The target is a HEAT repeat domain-containing protein from Methanomassiliicoales, or possibly a single domain of it. Its binding site is mostly helical and mixes hydrophobic side chains with acidic ones.

Target sequence: MTEHIDDDLQSYFDGLMNDLNEDKDRSDELDELFQWTFLGDAEAKRRASWCVAKMAQNGIQDQRIIDILVPLTECIDPDTRYNVAWGIGEMARIGIGDDRCVNIIMELMCDLDSKVRAKAFWAATMLRDVLGIRDASLSDRIDSSDIQ

The starting design, an 80-residue minibinder: SPNNGGESDEEWEAIQEEAKEVALNIFKIFREHDVDEDTKEEARELLDDMQEALEAGNRAKYREGVEQLRAILDRLEAAL

Predicted starting complex, target first:
Amino acid sequence: MTEHIDDDLQSYFDGLMNDLNEDKDRSDELDELFQWTFLGDAEAKRRASWCVAKMAQNGIQDQRIIDILVPLTECIDPDTRYNVAWGIGEMARIGIGDDRCVNIIMELMCDLDSKVRAKAFWAATMLRDVLGIRDASLSDRIDSSDIQ
Amino acid sequence: SPNNGGESDEEWEAIQEEAKEVALNIFKIFREHDVDEDTKEEARELLDDMQEALEAGNRAKYREGVEQLRAILDRLEAAL
């Protein structure tokens, strides 16, 4: 019973990820992806975070991408946290962000995982330099990290 | 609590697994059939309320939400 449902979800993500790698607009799936941020196991959350970060990279200008990424900031899985930083940075690069983005990225710049910290640093520069966020703490954190 | 009266962690986990199963079936119907936007919004709002209940540790409200979510699924299946 439940095994068949898990297979259906895996097939859903496989198909969606293939479409996104082909640069297809699948923003019609954002409402379902949002639900997997709290209903899903770690694998579903990781795949959902990748999908929305990839959508942002592909240029999808939809606030729901940020809404999906926000609850995933605290995930145990560092790949999911990496995708949060990646997606927020991509959204900032195309001109979309809100006040949650700065706090999340500053937290991820102190992440235990070095790949997460590096991606968060990149996202911080997108928030400051491209989105134009004027936040002294963000700027100080970027300047401190850049010395290293 | 009496609201969770006698409920084991296994029973609570089963309720959360039921929520996942019901949601998966609802979204499968949304993908495979032309469902009106009002019904989609109803499901989304209910799932948001369930998320808030889960974050607040309100198991009774979450369980009530699962019952309502199943009612949405039953309605969708009957309309097929």

The binder's first helix lies along the target's Ile5, Leu9, Tyr12, Gln35 and Trp36, forming salt bridges to Asp8 and Glu32, while its second helix meets the target's Gln35 and Phe38. All structures here are predicted, and every effect on binding is a computed judgment of the interface, with nothing measured.

What happens when the binder takes Phe27Leu in its first helix and Arg44Gly in its second? The variant ranks worse than the start. Phe27 originally rests against the target's Glu32 and Gln35, whereas Arg44 only grazes Asp31. The variant cannot be placed reliably, so its contacts are unknown. Leucine may cover less surface than the ring, though glycine could also loosen the second helix.

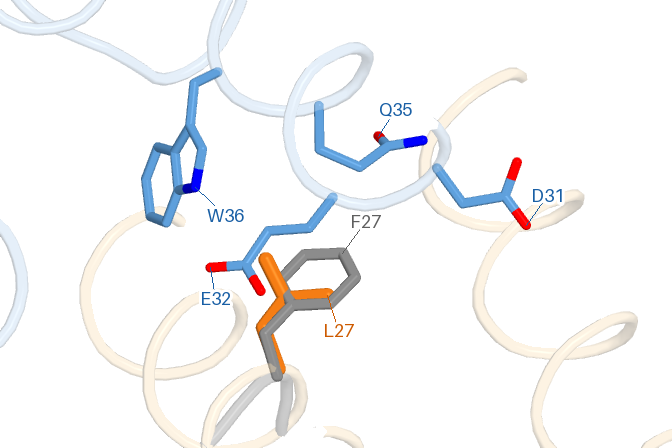
Phe27Leu is overlaid on the earlier pose near target Glu32 and Gln35, with the old side chain gray, the new one orange and target residues blue. The close-ups each come from a single predicted structure, whose polar contacts are dashed; only those that persist from model to model count as bonds in the text.

How do Phe27Val and Arg44Leu fare at the same positions? They are predicted to impair binding, and no dependable binding arrangement emerges. Leucine suits a helix better than glycine does, but valine is short, branches close to the backbone and probably cannot span the target's Glu32 and Gln35 as Phe27 does. The two effects cannot be separated here.

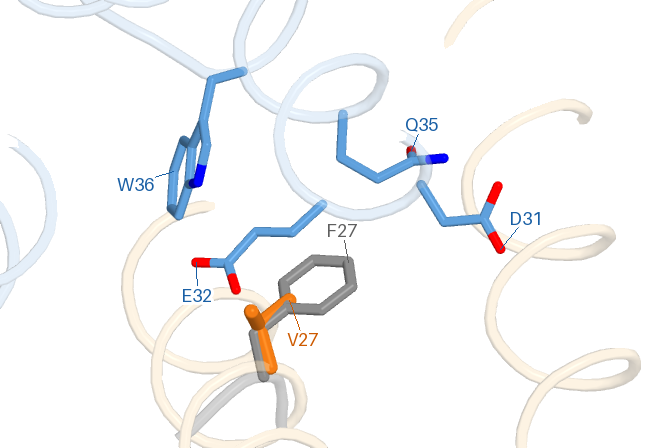
Phe27Val is superimposed on the earlier pose beside target Glu32, Gln35 and Trp36.

What does Phe27Gln do alone? The modelled interface deteriorates, leaving the binder's placement uncertain. This time the loss belongs to position 27. Glutamine can form hydrogen bonds, but even polar residues such as the target's Glu32 and Gln35 have carbon stems, which may be better served by a broad, flat ring.

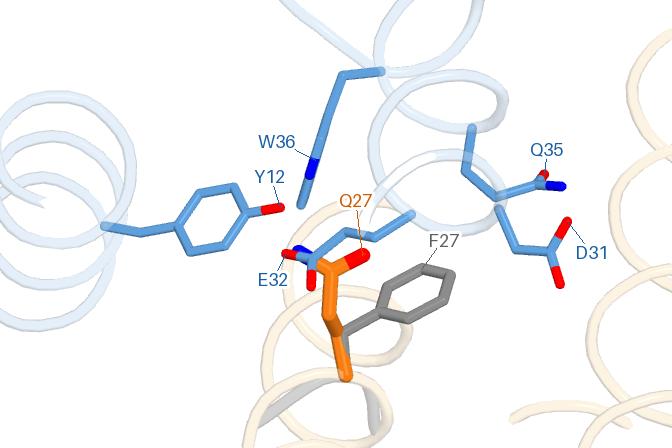
Phe27Gln is laid onto the earlier pose among target Tyr12, Glu32, Gln35 and Trp36.

What about Leu47Ser in the second helix with Tyr62Asn in the third? This pair ranks below the start. The binder's Leu47 sits against the target's Gln35 and Phe38, while Tyr62 just brushes Leu39. The new contacts cannot be read with confidence, but a small, polar serine would plausibly leave Phe38 uncovered. Losing the tyrosine could also affect the binder's own fold.

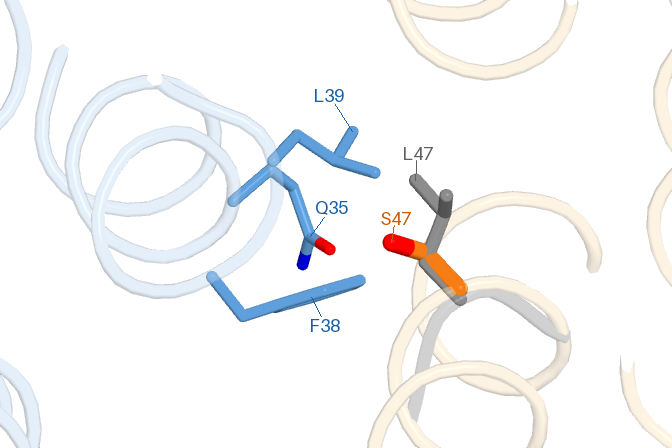
Leu47Ser is shown on the earlier pose with target Gln35, Phe38 and Leu39.

How does the starting design respond to Phe27Lys? Predicted binding suffers. A positive charge near the target's Asp31 and Glu32 looks reasonable on paper, yet the binder finds no convincing position. As with the other replacements at position 27, a likely cost is the loss of the ring lying across Glu32 and Gln35.

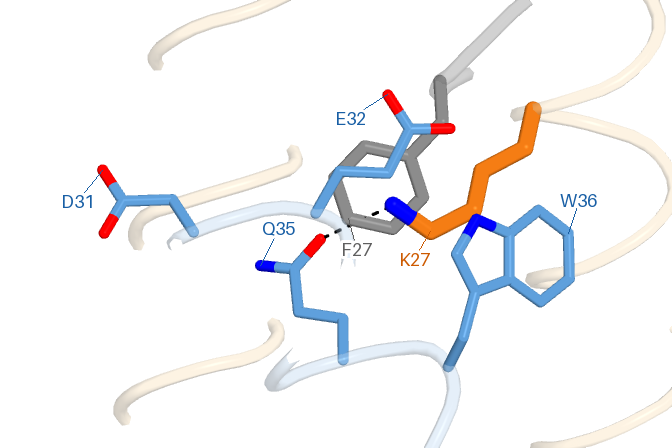
Phe27Lys appears beside target Asp31, Glu32, Gln35 and Trp36.

What comes of pairing Arg31Phe in the first helix with Asp48Ser in the second? The variant ranks worse. Arg31 does two jobs, leaning on the target's Tyr12 and forming a salt bridge with Glu32, while Asp48 scarcely reaches the target's Phe34 and Gln35. Phenylalanine cannot keep that charge pairing, which may explain the result, although the variant's geometry is unresolved and Asp48Ser may contribute.

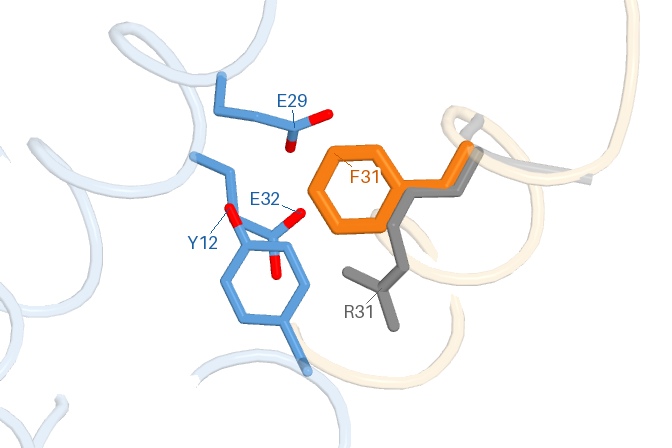
Arg31Phe is overlaid on the earlier pose near target Tyr12, Glu29 and Glu32.

Where do Lys28Tyr and Leu47Asn leave the design? Together they are expected to weaken binding. The first removes the lysine that links the first helix to the target's Asp8 through a salt bridge. The second puts a polar amide where leucine met the target's Gln35 and Phe38. Either could be costly, and there is no trustworthy model of the complex to tell them apart.

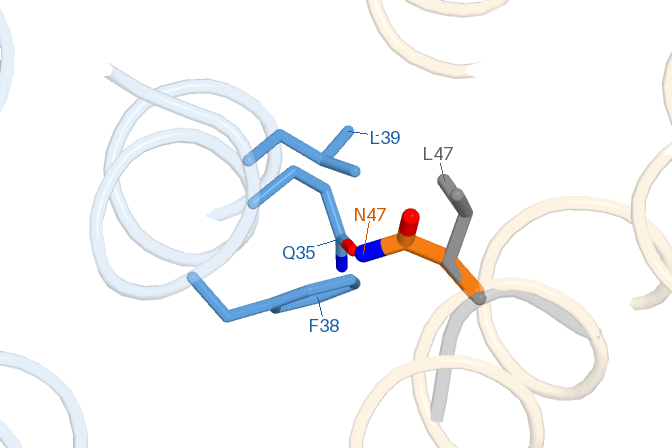
Leu47Asn is superimposed on the earlier pose by target Gln35, Phe38 and Leu39.

What is the effect of Leu24Asp and Lys28Arg, both in the first helix? The modelled interface worsens, so the start remains the best design so far. Leu24 nestles among the target's Ile5, Leu9 and Trp36, an unwelcoming place for a charge, whereas arginine could in principle preserve Lys28's salt bridge to Asp8. That makes the aspartate the likelier culprit, though how this variant would dock is unclear.

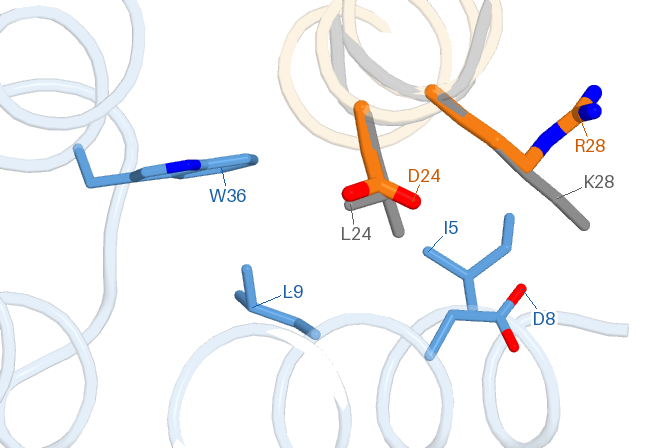
Leu24Asp and Lys28Arg are laid onto the earlier pose with target Ile5, Asp8, Leu9 and Trp36.

And what of Leu24Phe by itself? It ranks far better and becomes the best design so far. Phe24 keeps leucine's contacts with the target's Ile5, Leu9 and Trp36 and also reaches Asp8. The larger aromatic side chain appears to fill this mostly hydrophobic patch more completely, and since nothing else changes, the gain belongs to this mutation.

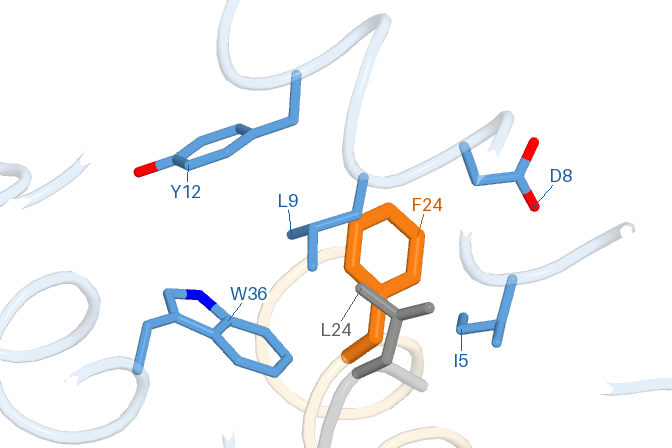
Leu24Phe is shown among target Ile5, Asp8, Leu9, Tyr12 and Trp36.

With Phe24 carried forward, what does Arg31Met do? It is predicted to impair binding severely, and the binder no longer has a well-defined placement. Methionine is long and flexible enough that it might still lean on the target's Tyr12, but it cannot replace arginine's salt bridge to Glu32. Alongside the earlier Arg31Phe variant, this suggests that the positive charge matters here.

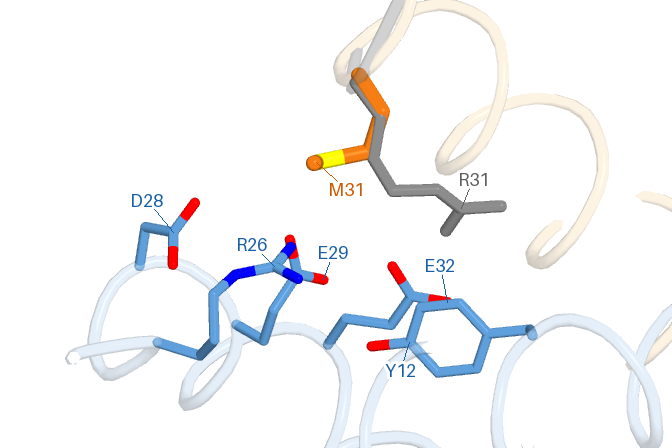
Arg31Met is overlaid on the earlier pose near target Tyr12, Asp28, Glu29 and Glu32.

How does the Phe24 design fare with Glu17Leu in the first helix and Leu47Phe in the second? The modelled interface improves, and both mutations are kept. Leu47, which in this design rests only on the target's Gln35, gives way to a ring that also covers Phe38 and Leu39. Position 17 stays peripheral, trading a faint contact with the target's Thr2 for one with Ile5. Broader hydrophobic packing is an appealing explanation, but removing a negative charge near an acidic target could help too.

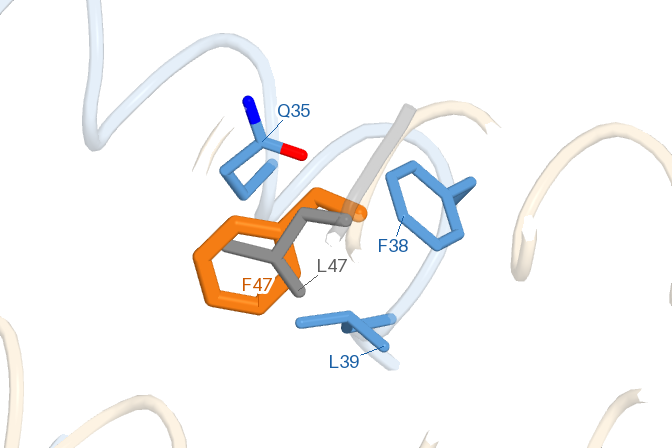
Leu47Phe appears with target Gln35, Phe38 and Leu39.

What follows from adding Glu21Arg and Gln51Arg, again one on each of those helices? This variant ranks better and takes over as the best design so far. Arg21 lies against the target's Ile5, as the glutamate did. Arg51 keeps glutamine's contact with the target's Phe38 and extends to Phe34, and the binder's Met50 now joins in against Phe38. Both the added packing and the more positive charge may suit this acidic target, though neither mutation is tested alone.

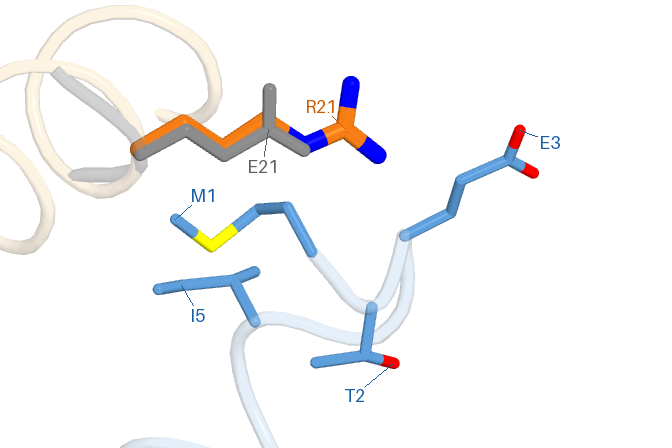
Glu21Arg is drawn beside target Met1, Thr2, Glu3 and Ile5.

What do Ala19Leu in the first helix and Arg44Lys in the second bring? Predicted binding declines, and neither is kept. Locally both look attractive: Leu19 settles against the target's Leu39, and Lys44 forms a salt bridge with Asp31, where the old residues made only glancing contact. Elsewhere, however, the binder's Lys20 and Phe47 lose Leu39, and Met50 loses Phe38. The new contacts seem to come at the expense of more useful ones.

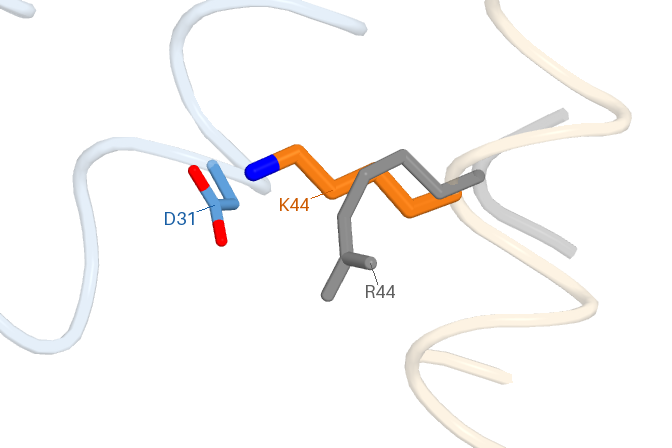
Arg44Lys is shown next to target Asp31.

How does the combination of Leu17Arg and Phe24Asp turn out? It ranks far worse than the best design so far. Asp24 retains the target's Trp36 but gives up Ile5, Asp8 and Leu9, and Arg17 loses leucine's light touch on Ile5. Position 24 probably accounts for most of the damage, since a short acid both uncovers the hydrophobic patch and brings a like charge near Asp8.

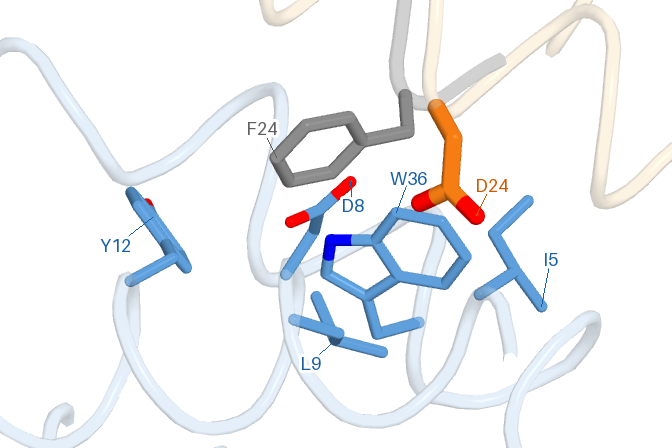
Phe24Asp appears among target Ile5, Asp8, Leu9, Tyr12 and Trp36.

What happens with Leu17Gln and, in the second helix, Asp49Ala? The ranking is essentially unchanged, and the pair is not carried forward. Position 49 has no lasting contact with the target in either form. Gln17 drops the marginal contact with the target's Ile5, and the binder's Arg21 also comes away from that residue. This tolerance hints that the earlier gain from Glu17Leu and Leu47Phe did not depend on leucine itself at position 17.

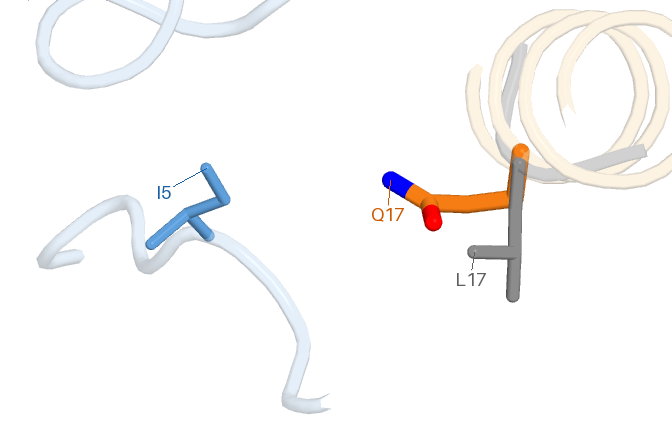
Leu17Gln is drawn near target Ile5.

What is the result of Arg44Ala on its own? The modelled interface holds about steady, and the best design so far keeps its arginine. Arg44 only skims the target's Asp31, so apparently little is lost when alanine makes no stable contact. In hindsight, this points toward position 27 as the main problem in the variants that changed both 27 and 44.

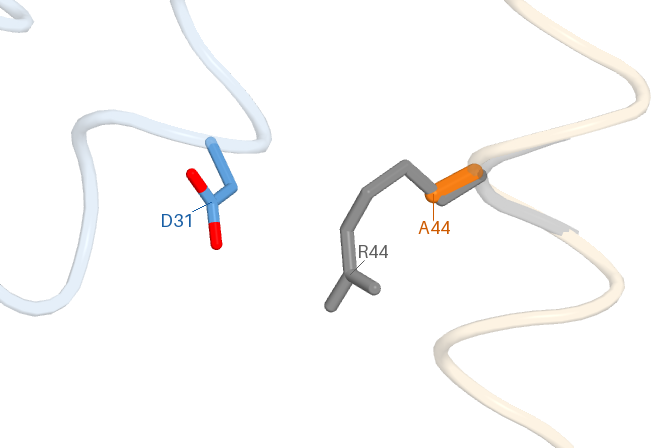
Arg44Ala is shown beside target Asp31.

How does Phe47His compare? The modelled interface deteriorates sharply. Histidine still meets the target's Gln35 but loses Phe38 and Leu39, and the binder's Met50 slips off Phe38 as well. A ring alone is evidently not enough. Histidine is smaller and more polar than phenylalanine, and the result fits the poorer showing of the variants with serine or asparagine here.

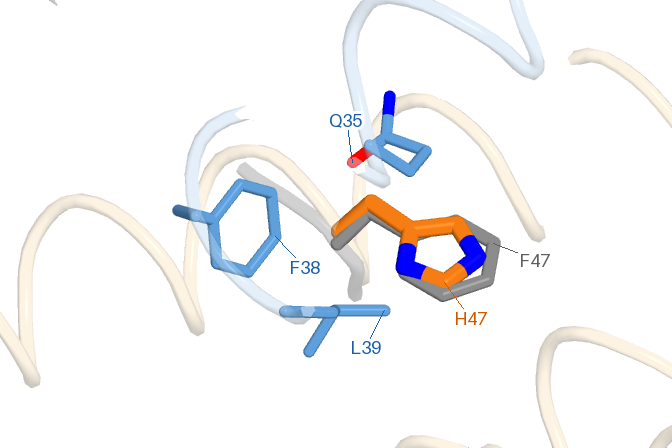
Phe47His appears with target Gln35, Phe38 and Leu39.

What about the neighboring mutations Phe24Trp and Asn25Ile? They rank about level with the best design so far and are not adopted. Trp24 keeps phenylalanine's partners and adds the target's Tyr12, while Ile25 brushes Thr2 where asparagine had no consistent contact. The binder's Arg51 also gains a hydrogen bond to the target's Gln35. The contacts do not explain the lack of improvement, though phenylalanine may already fill the patch adequately.

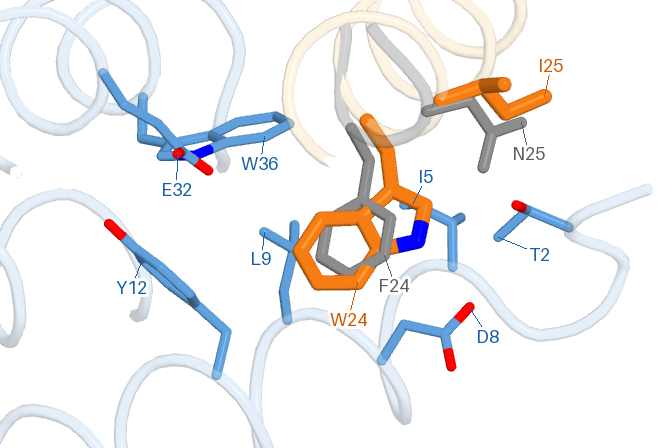
Phe24Trp and Asn25Ile are shown with target residues including Thr2, Ile5, Leu9, Tyr12 and Trp36.

The best design overall carries Glu17Leu, Glu21Arg, Leu24Phe, Leu47Phe and Gln51Arg. It ranks far better than the start, and its interface is predicted with confidence.

Its sequence: SPNNGGESDEEWEAIQLEAKRVAFNIFKIFREHDVDEDTKEEARELFDDMREALEAGNRAKYREGVEQLRAILDRLEAAL

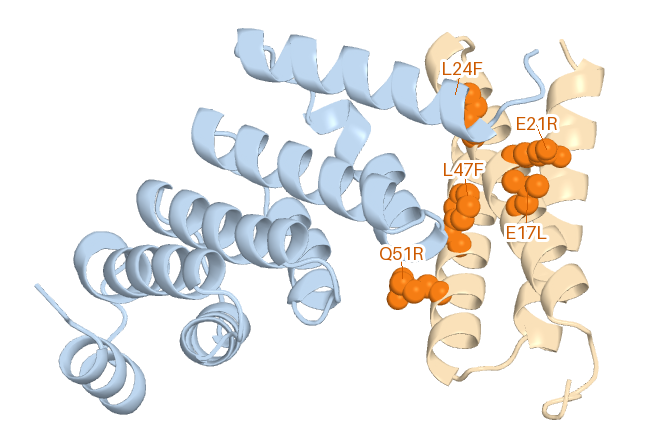
The whole final complex has the target in pale blue and the binder in pale orange, with side chains that differ from the start as orange spheres.

For this target, the predictions favor large hydrophobic rings at three binder positions. Position 24 does best with phenylalanine against the target's Ile5, Leu9 and Trp36, with tryptophan apparently a comparable option. Position 27 prefers phenylalanine across the target's Glu32 and Gln35, and position 47 prefers it against Gln35, Phe38 and Leu39. Beside these, the binder's Arg31 supplies both packing against the target's Tyr12 and a salt bridge to Glu32.

Around that core, the favored design has Lys20 lying on the target's Ile5, Trp36 and Leu39 and pairing with Asp6, while the binder's Met50, Arg51 and Leu54 gather around the target's Phe38. Arginines at binder positions 21 and 51 are predicted to help as a pair, and positions 17, 44 and 49 tolerate at least some change. The predictions argue against small, polar or charged replacements for the three rings, against an uncharged residue at position 31, and against new contacts at the edge that cost the binder its packing on the target's Phe38 and Leu39.